Student: Here are the two sequences, starting with the target, a DUF1858 domain-containing protein from Bacteria, possibly one domain of it.
Target: MISKDIEIEELVRTYPFSVKYLMEHGIRCIACGEPIWGTLEEAAKEKGFNAIAIDQFVSEMNQISQEEQKRKANESTHIQTDTLKL
Starting binder, 92 residues: GNSNSYYLSDEMLDKMKAQMEKMRREGISEKTLRRIEYIYILILSYLEMQPYSEITVDNLDSFIKKFDDKLRKILKRNLKEFIKEMEKKKNQ

In silico complex, binder last:
């Protein structure tokens, strides 16, 4: 699950959709020609988002992740390591 | 739904995973592969977000400059292939 304390590197690697999501919400994962490092909360605060907005980002990204995990589980009939559904 | 607009294409992800596996077989450590994976996902995501073009072949070195020389050469070569493929799809 995504928390506001998650490192951006782990967030992006584990939840690739987060890059486009964050960019559309004004949080770039590349700044000044370099990848950013640090936590989701740190990056969002640097862009001026308050705690309520950050909690909404986390909640929405977790919802997106759960919906995608459902789809992947249904597509994978070879169920050995992706048993998060049903 | 709208959540589908946030995902990388399956084709791009499959090609990334194939390159990552090749690097693993060549002896690149898991710690280094995690950093490479992060950079791949960032670059591929930005390339798919049109008309956004912050990352190009011409400025690729600035995005990977913090890696040592060996890794930088590997990333530059592999990412050039992705960029060329994206440019071909735009022209179709």
């Amino acid at each position: 699950m995504i928390s506001k304390d998650i490192e951006i590197e782990e967030l992006v690697r584990t939840y690739p959709f987060s890059v486009k999501y964050l960019m559309e919400h004004g949080i770039r994962c590349i700044a000044c020609g370099e990848p950013i490092w640090g936590t989701l909360e740190e990056a969002a605060k640097e862009k001026g988002f308050n705690a309520i907005a950050i909690d909404q980002f986390v909640s929405e990204m977790n919802q997106i992740s759960q919906e995608e995990q459902k789809r992947k589980a249904n597509e994978s009939t070879h169920i050995q390591t992706d048993t998060l559904k049903l | 739904g709208n959540s589908n607009s946030y995902y990388l294409s399956d084709e791009m992800l499959d090609k990334m995973k194939a390159q990552m596996e090749k690097m693993r077989r060549e002896g690149i450590s898991e710690k280094t592969l995690r950093r490479i994976e992060y950079i791949y996902i960032l670059i591929l995501s930005y390339l798919e977000m049109q008309p956004y073009s912050e990352i190009t072949v011409d400025n690729l070195d600035s995005f990977i400059k913090k890696f040592d020389d060996k890794l930088r050469k590997i990333l530059k070569r592999n990412l050039k292939e992705f960029i060329k493929e994206m440019e071909k799809k735009k022209n179709q």
Where does the binder sit?

Tutor: On a mostly helical face of the target. Its greasy part includes the target's Val12, Pro16, Val19, Ile30 and Pro35, with charged Arg13, Lys20, Glu24, Arg28 and Glu34 around it. The binder covers this with the loop before its helix 1, with helix 2, and with the start of helix 3. Structures and binding effects alike are computed by a model, not measured at the bench. A step replaces the running best only if it is predicted to do better.

Student: The first step combines Tyr6Phe in the N-terminal loop, Lys22Arg in helix 1 and Ile28Asp in a loop. How does it fare?

Tutor: It underperforms the starting design in silico, so the start remains the running best. Tyr6 packs among the target's Phe17, Lys20, Tyr21, Glu24 and Ile64, and hydrogen-bonds to Glu24. Phe6 keeps the ring but has no hydroxyl for that bond, a plausible cost. The model doesn't place this variant confidently, though, and the other two changes, at positions without steady target contact, could also matter.

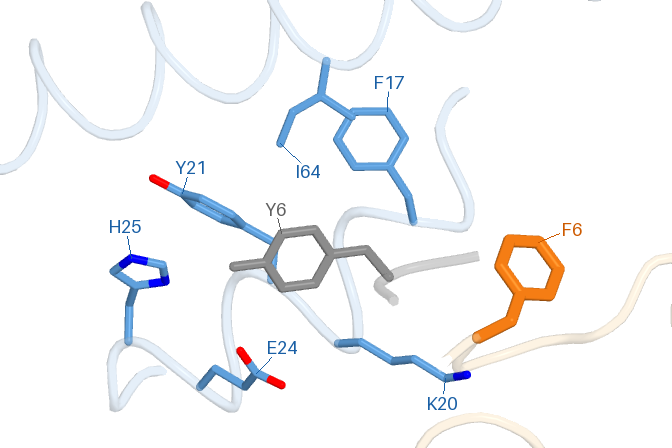
Tyr6Phe, with the old side chain in gray, the new one in orange and target residues including Phe17, Lys20, Glu24 and Ile64 in blue, the variant laid onto the earlier pose. In every panel, a dashed line is a polar contact in that particular model; only those that persist from model to model count as bonds in the text.

Student: Next come two changes in helix 2, Leu42Tyr + Tyr46Asp. What happens?

Tutor: The pair is expected to reduce affinity, and it is dropped. Leu42 sat against the target's Val12, Val19, Cys29, Ile30 and Pro35; Tyr42 touches Met23, Cys29 and Ile30 instead. Tyr46 packed on Val19, Met23 and Ile30 and hydrogen-bonded to the backbone of Cys29 and Ile30, while Asp46 keeps only Met23. A small, charged side chain probably suits that greasy spot poorly. The whole pose also shifts, so the blame can't be divided.

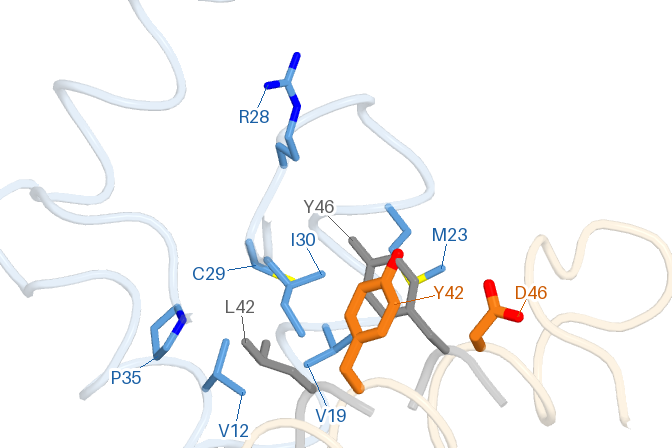
Leu42Tyr and Tyr46Asp beside the target's Val12, Val19, Met23, Cys29, Ile30 and Pro35.

Student: Three changes in helix 2 now: Tyr38Arg + Tyr46Asn + Glu48Val.

Tutor: A large predicted loss. In the running best, Tyr38 lies against the target's Ile8, Glu9, Val12, Pro35 and Trp37 and hydrogen-bonds to the backbone of Ile36. Tyr46 holds the contacts just described, and Glu48 forms a salt bridge with Lys20. No reliable placement comes back for the variant. One likely factor is that valine, being uncharged, can't pair with Lys20, but three changes share the loss.

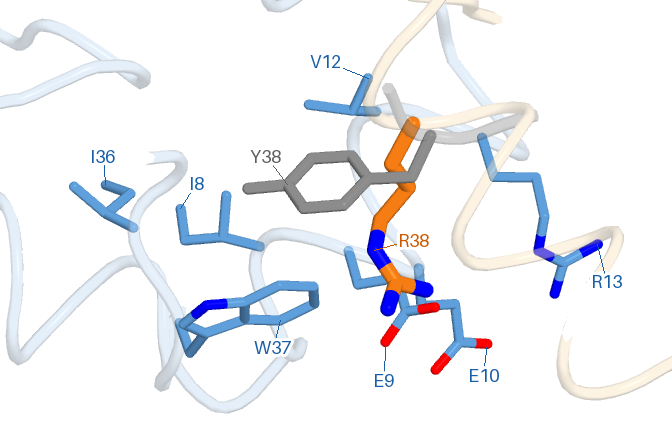
Tyr38Arg near the target's Ile8, Glu9, Val12, Arg13 and Trp37, with the variant laid onto the earlier pose.

Student: What about Glu37Ser + Tyr38His in helix 2, with Ser62Asp at the start of helix 3?

Tutor: This step underperforms by a wide margin in silico. Glu37 packs on the target's Arg13, Tyr38 fills the patch around Val12 and Pro35, and Ser62 only grazes Gly33 and Glu34. Histidine is smaller and more polar than tyrosine, so it may cover that patch less well. The model is unsure where the variant sits, and nothing here separates the three.

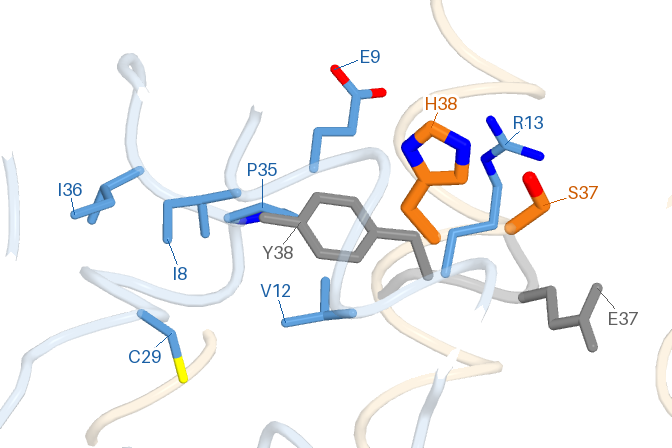
Glu37Ser and Tyr38His beside the target's Ile8, Val12, Arg13, Pro35 and Ile36.

Student: Position 38 again, this time as tryptophan: Ser5Glu in the N-terminal loop + Tyr38Trp + Ile39Glu in helix 2.

Tutor: Affinity is expected to drop sharply. Trp38 is still aromatic but bulkier than the tyrosine it replaces. Its neighbor Ile39 packed on the target's Pro35, and glutamate puts a charge where a greasy side chain was, which may hurt. Ser5 made only slight contact with Lys20. With no trustworthy pose, it stays open whether tryptophan itself is a problem.

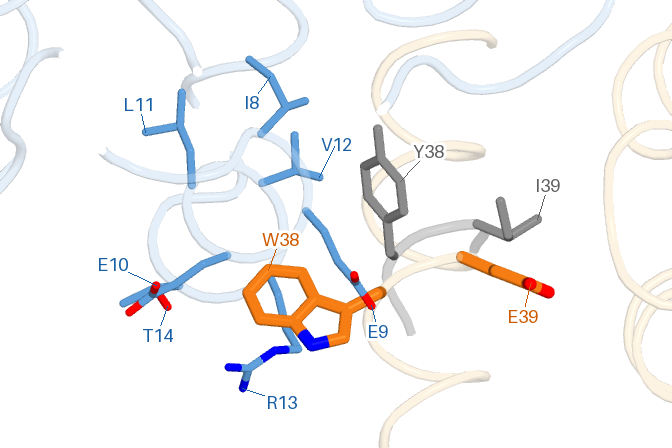
Tyr38Trp and Ile39Glu near the target's Ile8, Glu9, Val12 and Arg13, with the variant laid onto the earlier pose.

Student: Then Tyr38Arg + Leu42Gln in helix 2, with Phe63Leu in helix 3?

Tutor: Another large predicted loss, and the starting design still stands as the running best. Tyr38 and Leu42 both press on the target's Val12 and Pro35, and Phe63 packs on Ile30 and Gly33. Arginine and glutamine bring charge and polarity to greasy surroundings, a reasonable suspicion for the drop. Phe63Leu can't be judged in this company, since the model finds no dependable pose.

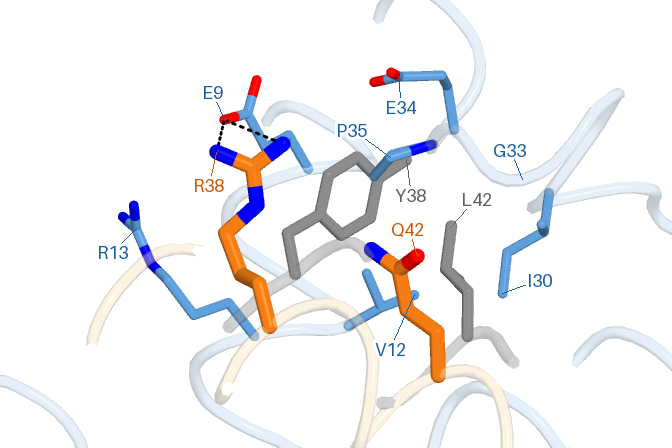
Tyr38Arg and Leu42Gln beside the target's Val12, Arg13, Ile30, Gly33 and Pro35.

Student: The next step is Ile41Lys + Tyr46Glu in helix 2, plus Phe63Thr in helix 3.

Tutor: It falls far short of the running best in silico. Ile41 packs on the target's Val12, Arg13 and Pro16; lysine there would set a positive charge near Arg13, which is also positive. Tyr46Glu swaps an aromatic ring for a charge beside Val19 and Ile30, and threonine is smaller than phenylalanine. Charge in a greasy area is the likeliest common thread, but the variant has no firm pose to check it against.

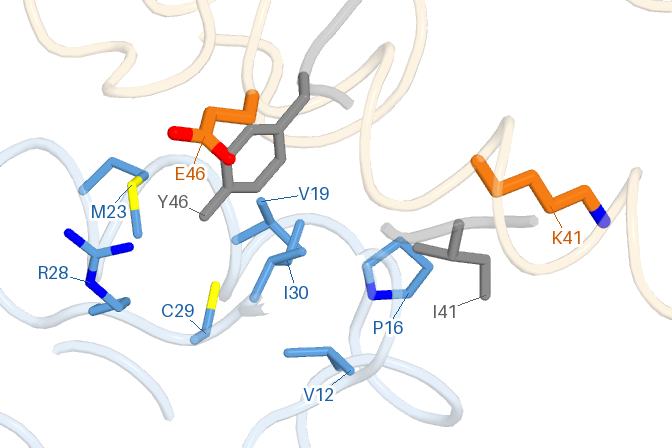
Ile41Lys and Tyr46Glu near the target's Val12, Pro16, Val19, Met23, Cys29 and Ile30.

Student: How about Tyr6Gln in the loop, with Arg35Met and Tyr46Trp in helix 2?

Tutor: The model predicts a severe loss. Glutamine at position 6 can still form hydrogen bonds, but it has no ring to lie among the target's Phe17, Lys20 and Tyr21. Trp46 keeps an aromatic ring yet lacks tyrosine's hydroxyl, and Arg35 had only a light touch on Glu9. Losing the ring at position 6 may contribute, though the pose is too uncertain to say how much.

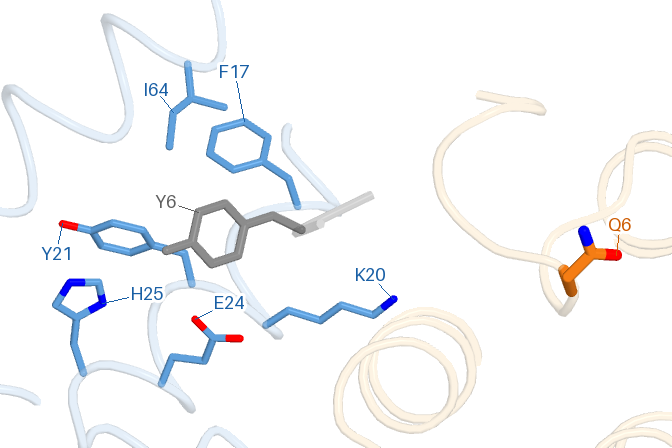
Tyr6Gln among the target's Phe17, Lys20, Tyr21, Glu24 and Ile64, with the variant laid onto the earlier pose.

Student: Now Ser3Tyr in the N-terminal loop + Asp10Glu in helix 1.

Tutor: This one outperforms the start in silico, so both changes are carried forward in a new running best. Ser3 touched only the target's Ile64, whereas Tyr3 packs on Ile64 and Glu67. The larger aromatic side chain probably covers more of the target. Position 10 has no steady target contact before or after, and Met49 gives up its packing on Glu24. Tyr3 is the more visible candidate for the gain, not a proven one.

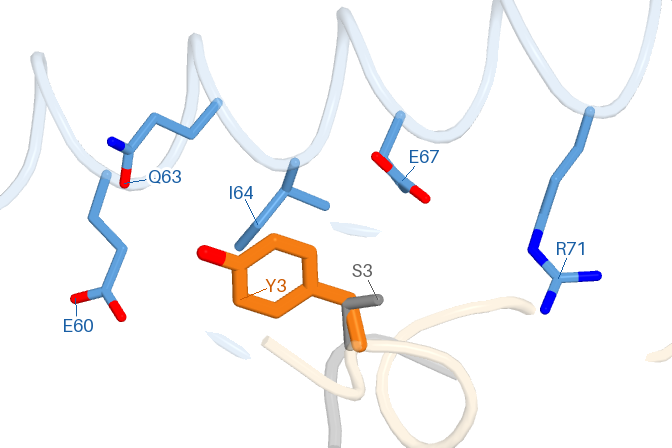
Ser3Tyr beside the target's Glu60, Gln63, Ile64, Glu67 and Arg71.

Student: On that new background, three helix 2 changes: Tyr38Arg + Ile39Val + Leu42Met.

Tutor: The trio is expected to reduce affinity greatly. Valine and methionine are both greasy, so they are mild swaps for Ile39, which just brushes the target's Pro35, and for Leu42. Arg38 is the drastic one, putting a charge among Ile8, Val12 and Pro35. That makes it the natural suspect, as in the two earlier steps that carried it, but it has never been tried alone, and again the pose is not reliable.

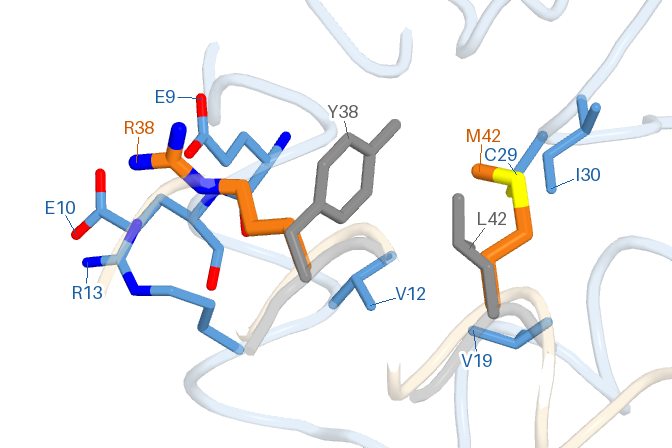
Tyr38Arg and Leu42Met near the target's Val12, Arg13, Val19, Cys29 and Ile30, with the variant laid onto the earlier pose.

Student: Glu37Ala + Tyr46Gln, both in helix 2?

Tutor: It underperforms heavily in silico. Gln46 retains contact with the target's Met23 but loses Val19, Ile30 and the hydrogen bond to the backbone of Cys29. Ala37 gives up Arg13 and merely grazes Leu84. The binder also shifts: Arg35 gains a salt bridge with Glu34, while Tyr38 loses Ile8 and its hydrogen bond to the backbone of Ile36. Glutamine's lack of an aromatic ring may be what loosens this region, though Glu37Ala is there too.

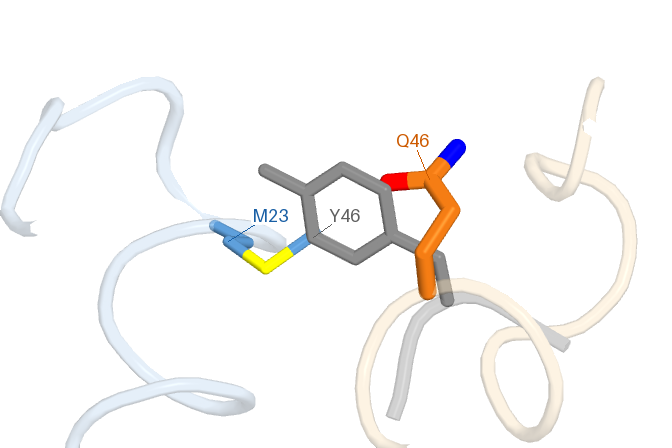
Tyr46Gln beside the target's Met23, with the old binder laid onto the new pose.

Student: Next, Glu48Tyr in helix 2, Ser62Ala in helix 3 and Phe67Trp in the loop after it.

Tutor: A large predicted loss, even though Trp67 gains packing on the target's Ile30. Tyr48 has no steady contact, so the salt bridge between Glu48 and Lys20 is gone, and Ala62 loses a faint touch on Gly33. In the shifted pose, Tyr7's backbone no longer hydrogen-bonds to Lys20 and Glu37 leaves Arg13. Removing the negative charge opposite Lys20 is a fair partial explanation.

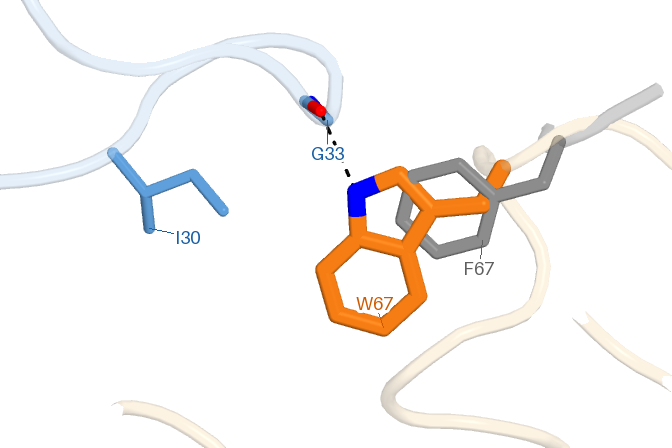
Phe67Trp beside the target's Ile30 and Gly33, with the old binder laid onto the new pose.

Student: And Tyr6Leu in the loop + Leu42Met + Ser45Phe in helix 2?

Tutor: The prediction is much worse than the running best. Leu6 abandons Tyr6's whole set of neighbors, from Phe17 to Ile64, and packs only on the target's Glu68. Met42 keeps most of Leu42's contacts, losing Pro35. Phe45 trades Lys20 for Pro16 and Phe17 while keeping Val19. Leucine has neither ring nor hydroxyl, which may explain part of the drop, but the pose moves and Tyr7 and Tyr3 lose contacts as well.

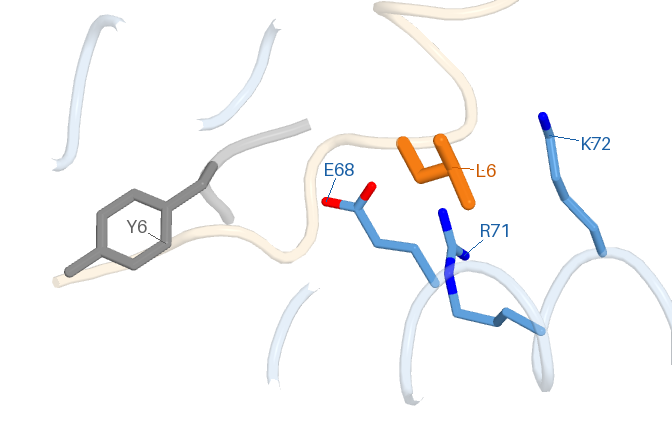
Tyr6Leu near the target's Glu68, Arg71 and Lys72, with the old binder laid onto the new pose.

Student: Next is Glu30Lys + Arg34Lys in helix 2, with Phe63Leu in helix 3.

Tutor: A predicted gain, and all three changes join the running best. Lys34 packs on the target's Arg13 just as Arg34 did, with the same like charges close together. Leu63 holds Ile30 and adds Gly33, and position 30 has no steady contact either way. So small a difference in contacts doesn't really account for the improvement.

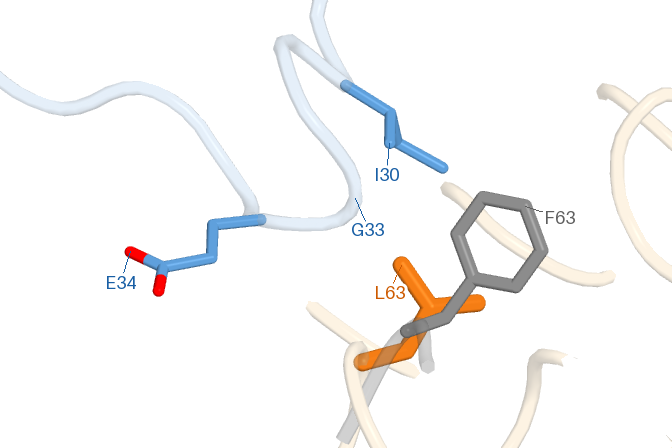
Phe63Leu beside the target's Ile30, Gly33 and Glu34.

Student: Two loop positions now: Leu8Met + Lys65Phe.

Tutor: This step underperforms the running best in silico. Met8 touches the target's Pro16 and Lys20 as lightly as Leu8 did. Phe65 still packs on Glu34 but can't form the salt bridge Lys65 had with it, a likely cost of losing the positive charge. Tyr7's side chain gains a hydrogen bond to the backbone of Glu68, which evidently doesn't make up the difference.

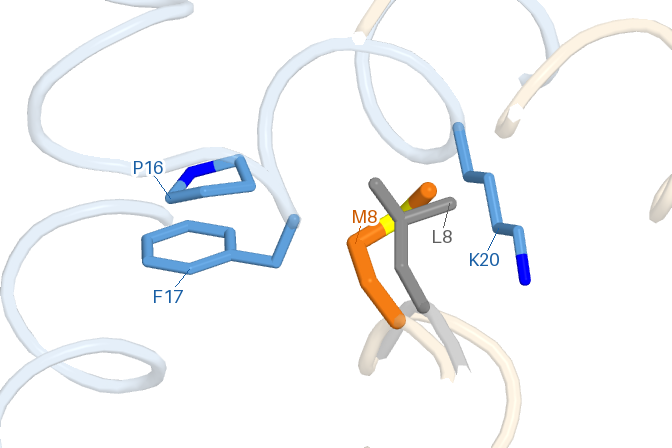
Leu8Met near the target's Pro16, Phe17 and Lys20.

Student: What if phenylalanine returns to helix 3, as Ser62Arg + Leu63Phe?

Tutor: No real change is predicted, so the running best stays as it was. Arg62 hydrogen-bonds to the backbone of the target's Cys32 and packs on Gly33, where Ser62 hydrogen-bonded to the backbone of Gly33. Phe63 packs on Ile30 and Pro35 rather than Ile30 and Gly33, and Lys65 loses its packing on Glu34. These exchanges seem to balance, and position 63 appears to accept either greasy side chain.

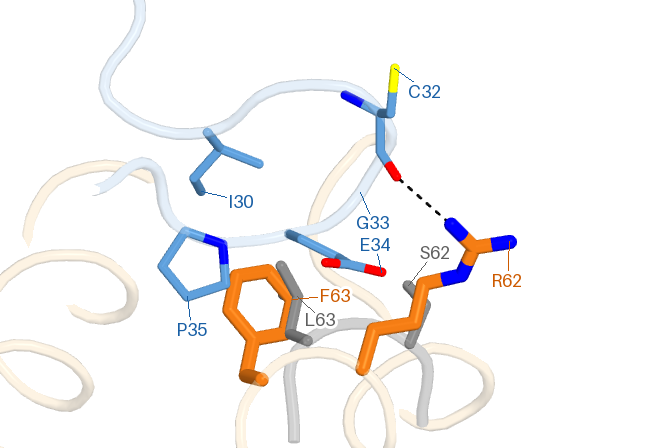
Ser62Arg and Leu63Phe beside the target's Ile30, Cys32, Gly33, Glu34 and Pro35.

Student: Then Tyr3Ser in the loop, with Tyr38Phe and Glu48Asp in helix 2.

Tutor: It is expected to reduce affinity. Ser3 has no steady contact, so the target's Ile64 and Glu67 are both given up. Phe38 loses the hydrogen bond to the backbone of Ile36 but keeps all of Tyr38's packing and adds Arg13. Asp48 preserves the salt bridge with Lys20. The smaller side chain at position 3 looks the likeliest cause, though Phe38 and Asp48 aren't cleared by this step.

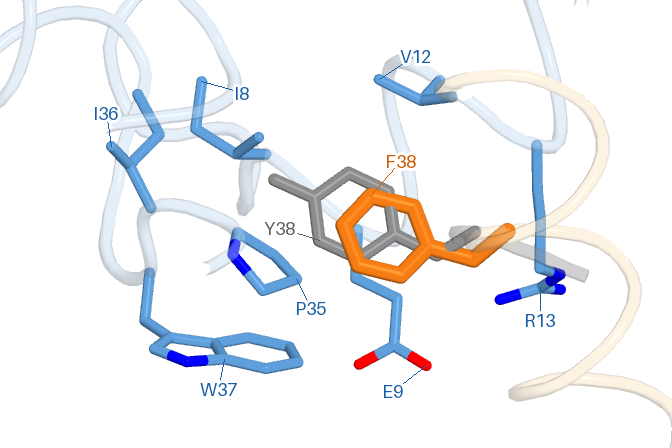
Tyr38Phe beside the target's Ile8, Glu9, Val12, Pro35, Ile36 and Trp37.

Student: Gly1Ser at the N-terminus, with Glu37Ala and Tyr38Phe in helix 2?

Tutor: The combination outperforms the running best in silico and replaces it. Ala37 loses a salt bridge with the target's Arg13 but still packs on it. Phe38 keeps Ile8, Glu9, Val12, Pro35 and Trp37, again without the hydrogen bond to Ile36's backbone. Elsewhere, Leu13 now packs on Gln80, Lys17 on Thr83 and Lys30 on Leu86. Those added contacts may outweigh the lost polar ones, but the gain belongs to the three changes together.

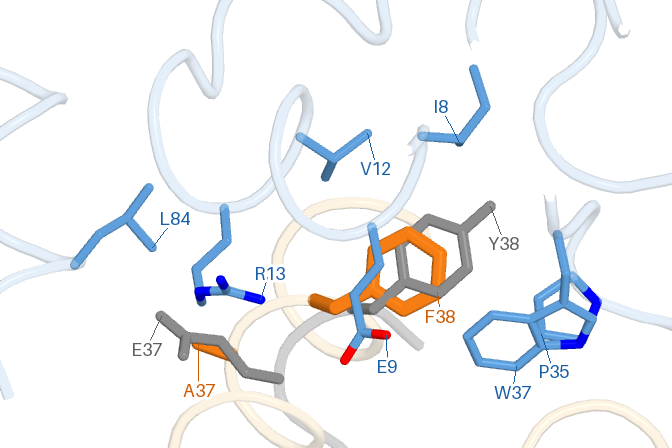
Glu37Ala and Tyr38Phe beside the target's Ile8, Val12, Arg13, Pro35, Trp37 and Leu84.

Student: With those kept, the next step is Lys17Arg in helix 1, Leu42Ala in helix 2 and Lys89Arg in helix 4.

Tutor: A predicted loss, so it is set aside. Ala42 touches only the target's Ile30, where Leu42 also packed on Val12, Val19 and Cys29; the smaller side chain likely leaves that pocket underfilled. Arg17 makes only light contact, and position 89 has none. Asn4 loses its hydrogen bond to Arg71, while Met16 gains Leu84.

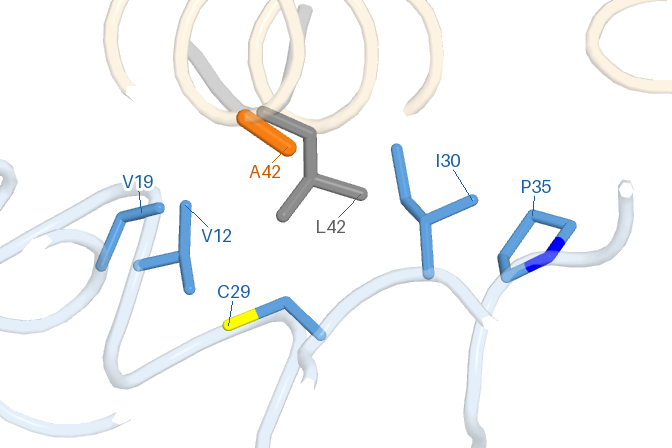
Leu42Ala beside the target's Val12, Val19, Cys29, Ile30 and Pro35.

Student: So which design ends up the overall best?

Tutor: The one carrying Gly1Ser, Glu37Ala and Tyr38Phe on top of the earlier kept changes: Ser3Tyr, Asp10Glu, Glu30Lys, Arg34Lys and Phe63Leu. It is predicted to do far better than the start.
Final binder: SNYNSYYLSEEMLDKMKAQMEKMRREGISKKTLKRIAFIYILILSYLEMQPYSEITVDNLDSLIKKFDDKLRKILKRNLKEFIKEMEKKKNQ

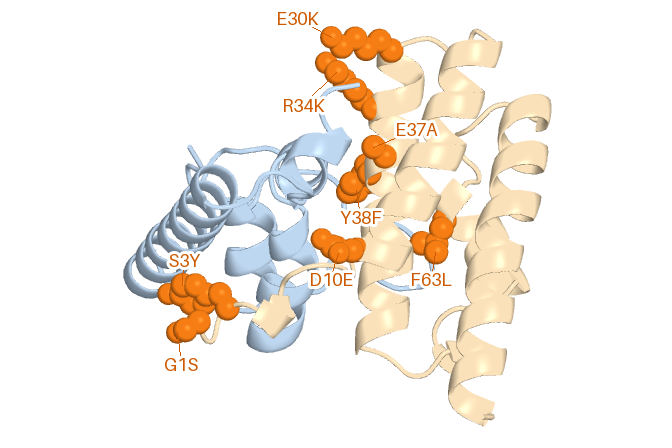
The whole final complex, with the target in pale blue, the binder in pale orange and the side chains that differ from the start as orange spheres.

Student: What, then, does this target want from a binder?

Tutor: The predictions favor a greasy helix 2 laid along the target's Val12, Val19, Ile30 and Pro35. Position 38 wants a large aromatic side chain. Phenylalanine serves in the best design, so the hydroxyl seems dispensable there, while arginine and histidine appear only in steps with large losses. Position 42 favors leucine: tyrosine, glutamine, methionine and alanine all came in losing steps, though never alone. Ile41 suits its greasy neighbors, and the one lysine tried there did badly in company.

Position 46 favors tyrosine, which combines ring packing with hydrogen bonds to the backbone of Cys29 and Ile30. Aspartate, asparagine, glutamate, glutamine and tryptophan all sat in losing combinations. Tyr6 looks similar, since phenylalanine, glutamine and leucine each came with a loss. At position 3, tyrosine arrived with a gain and left with a loss, so an aromatic side chain there is a sensible choice. Position 63 takes leucine or phenylalanine.

Around the edges, matching charge seems useful: a negative side chain at 48 for the target's Lys20, and a positive one at 65 for Glu34. Glu37's salt bridge with Arg13 looks expendable, given that alanine is in the best design. What to avoid, as far as these predictions go, is charge or strong polarity at 38, 42 and 46, and shrinking the side chains at 3 and 42. Most changes were tested in groups, so these are leanings to test one at a time, and whether any of these designs truly binds remains unknown.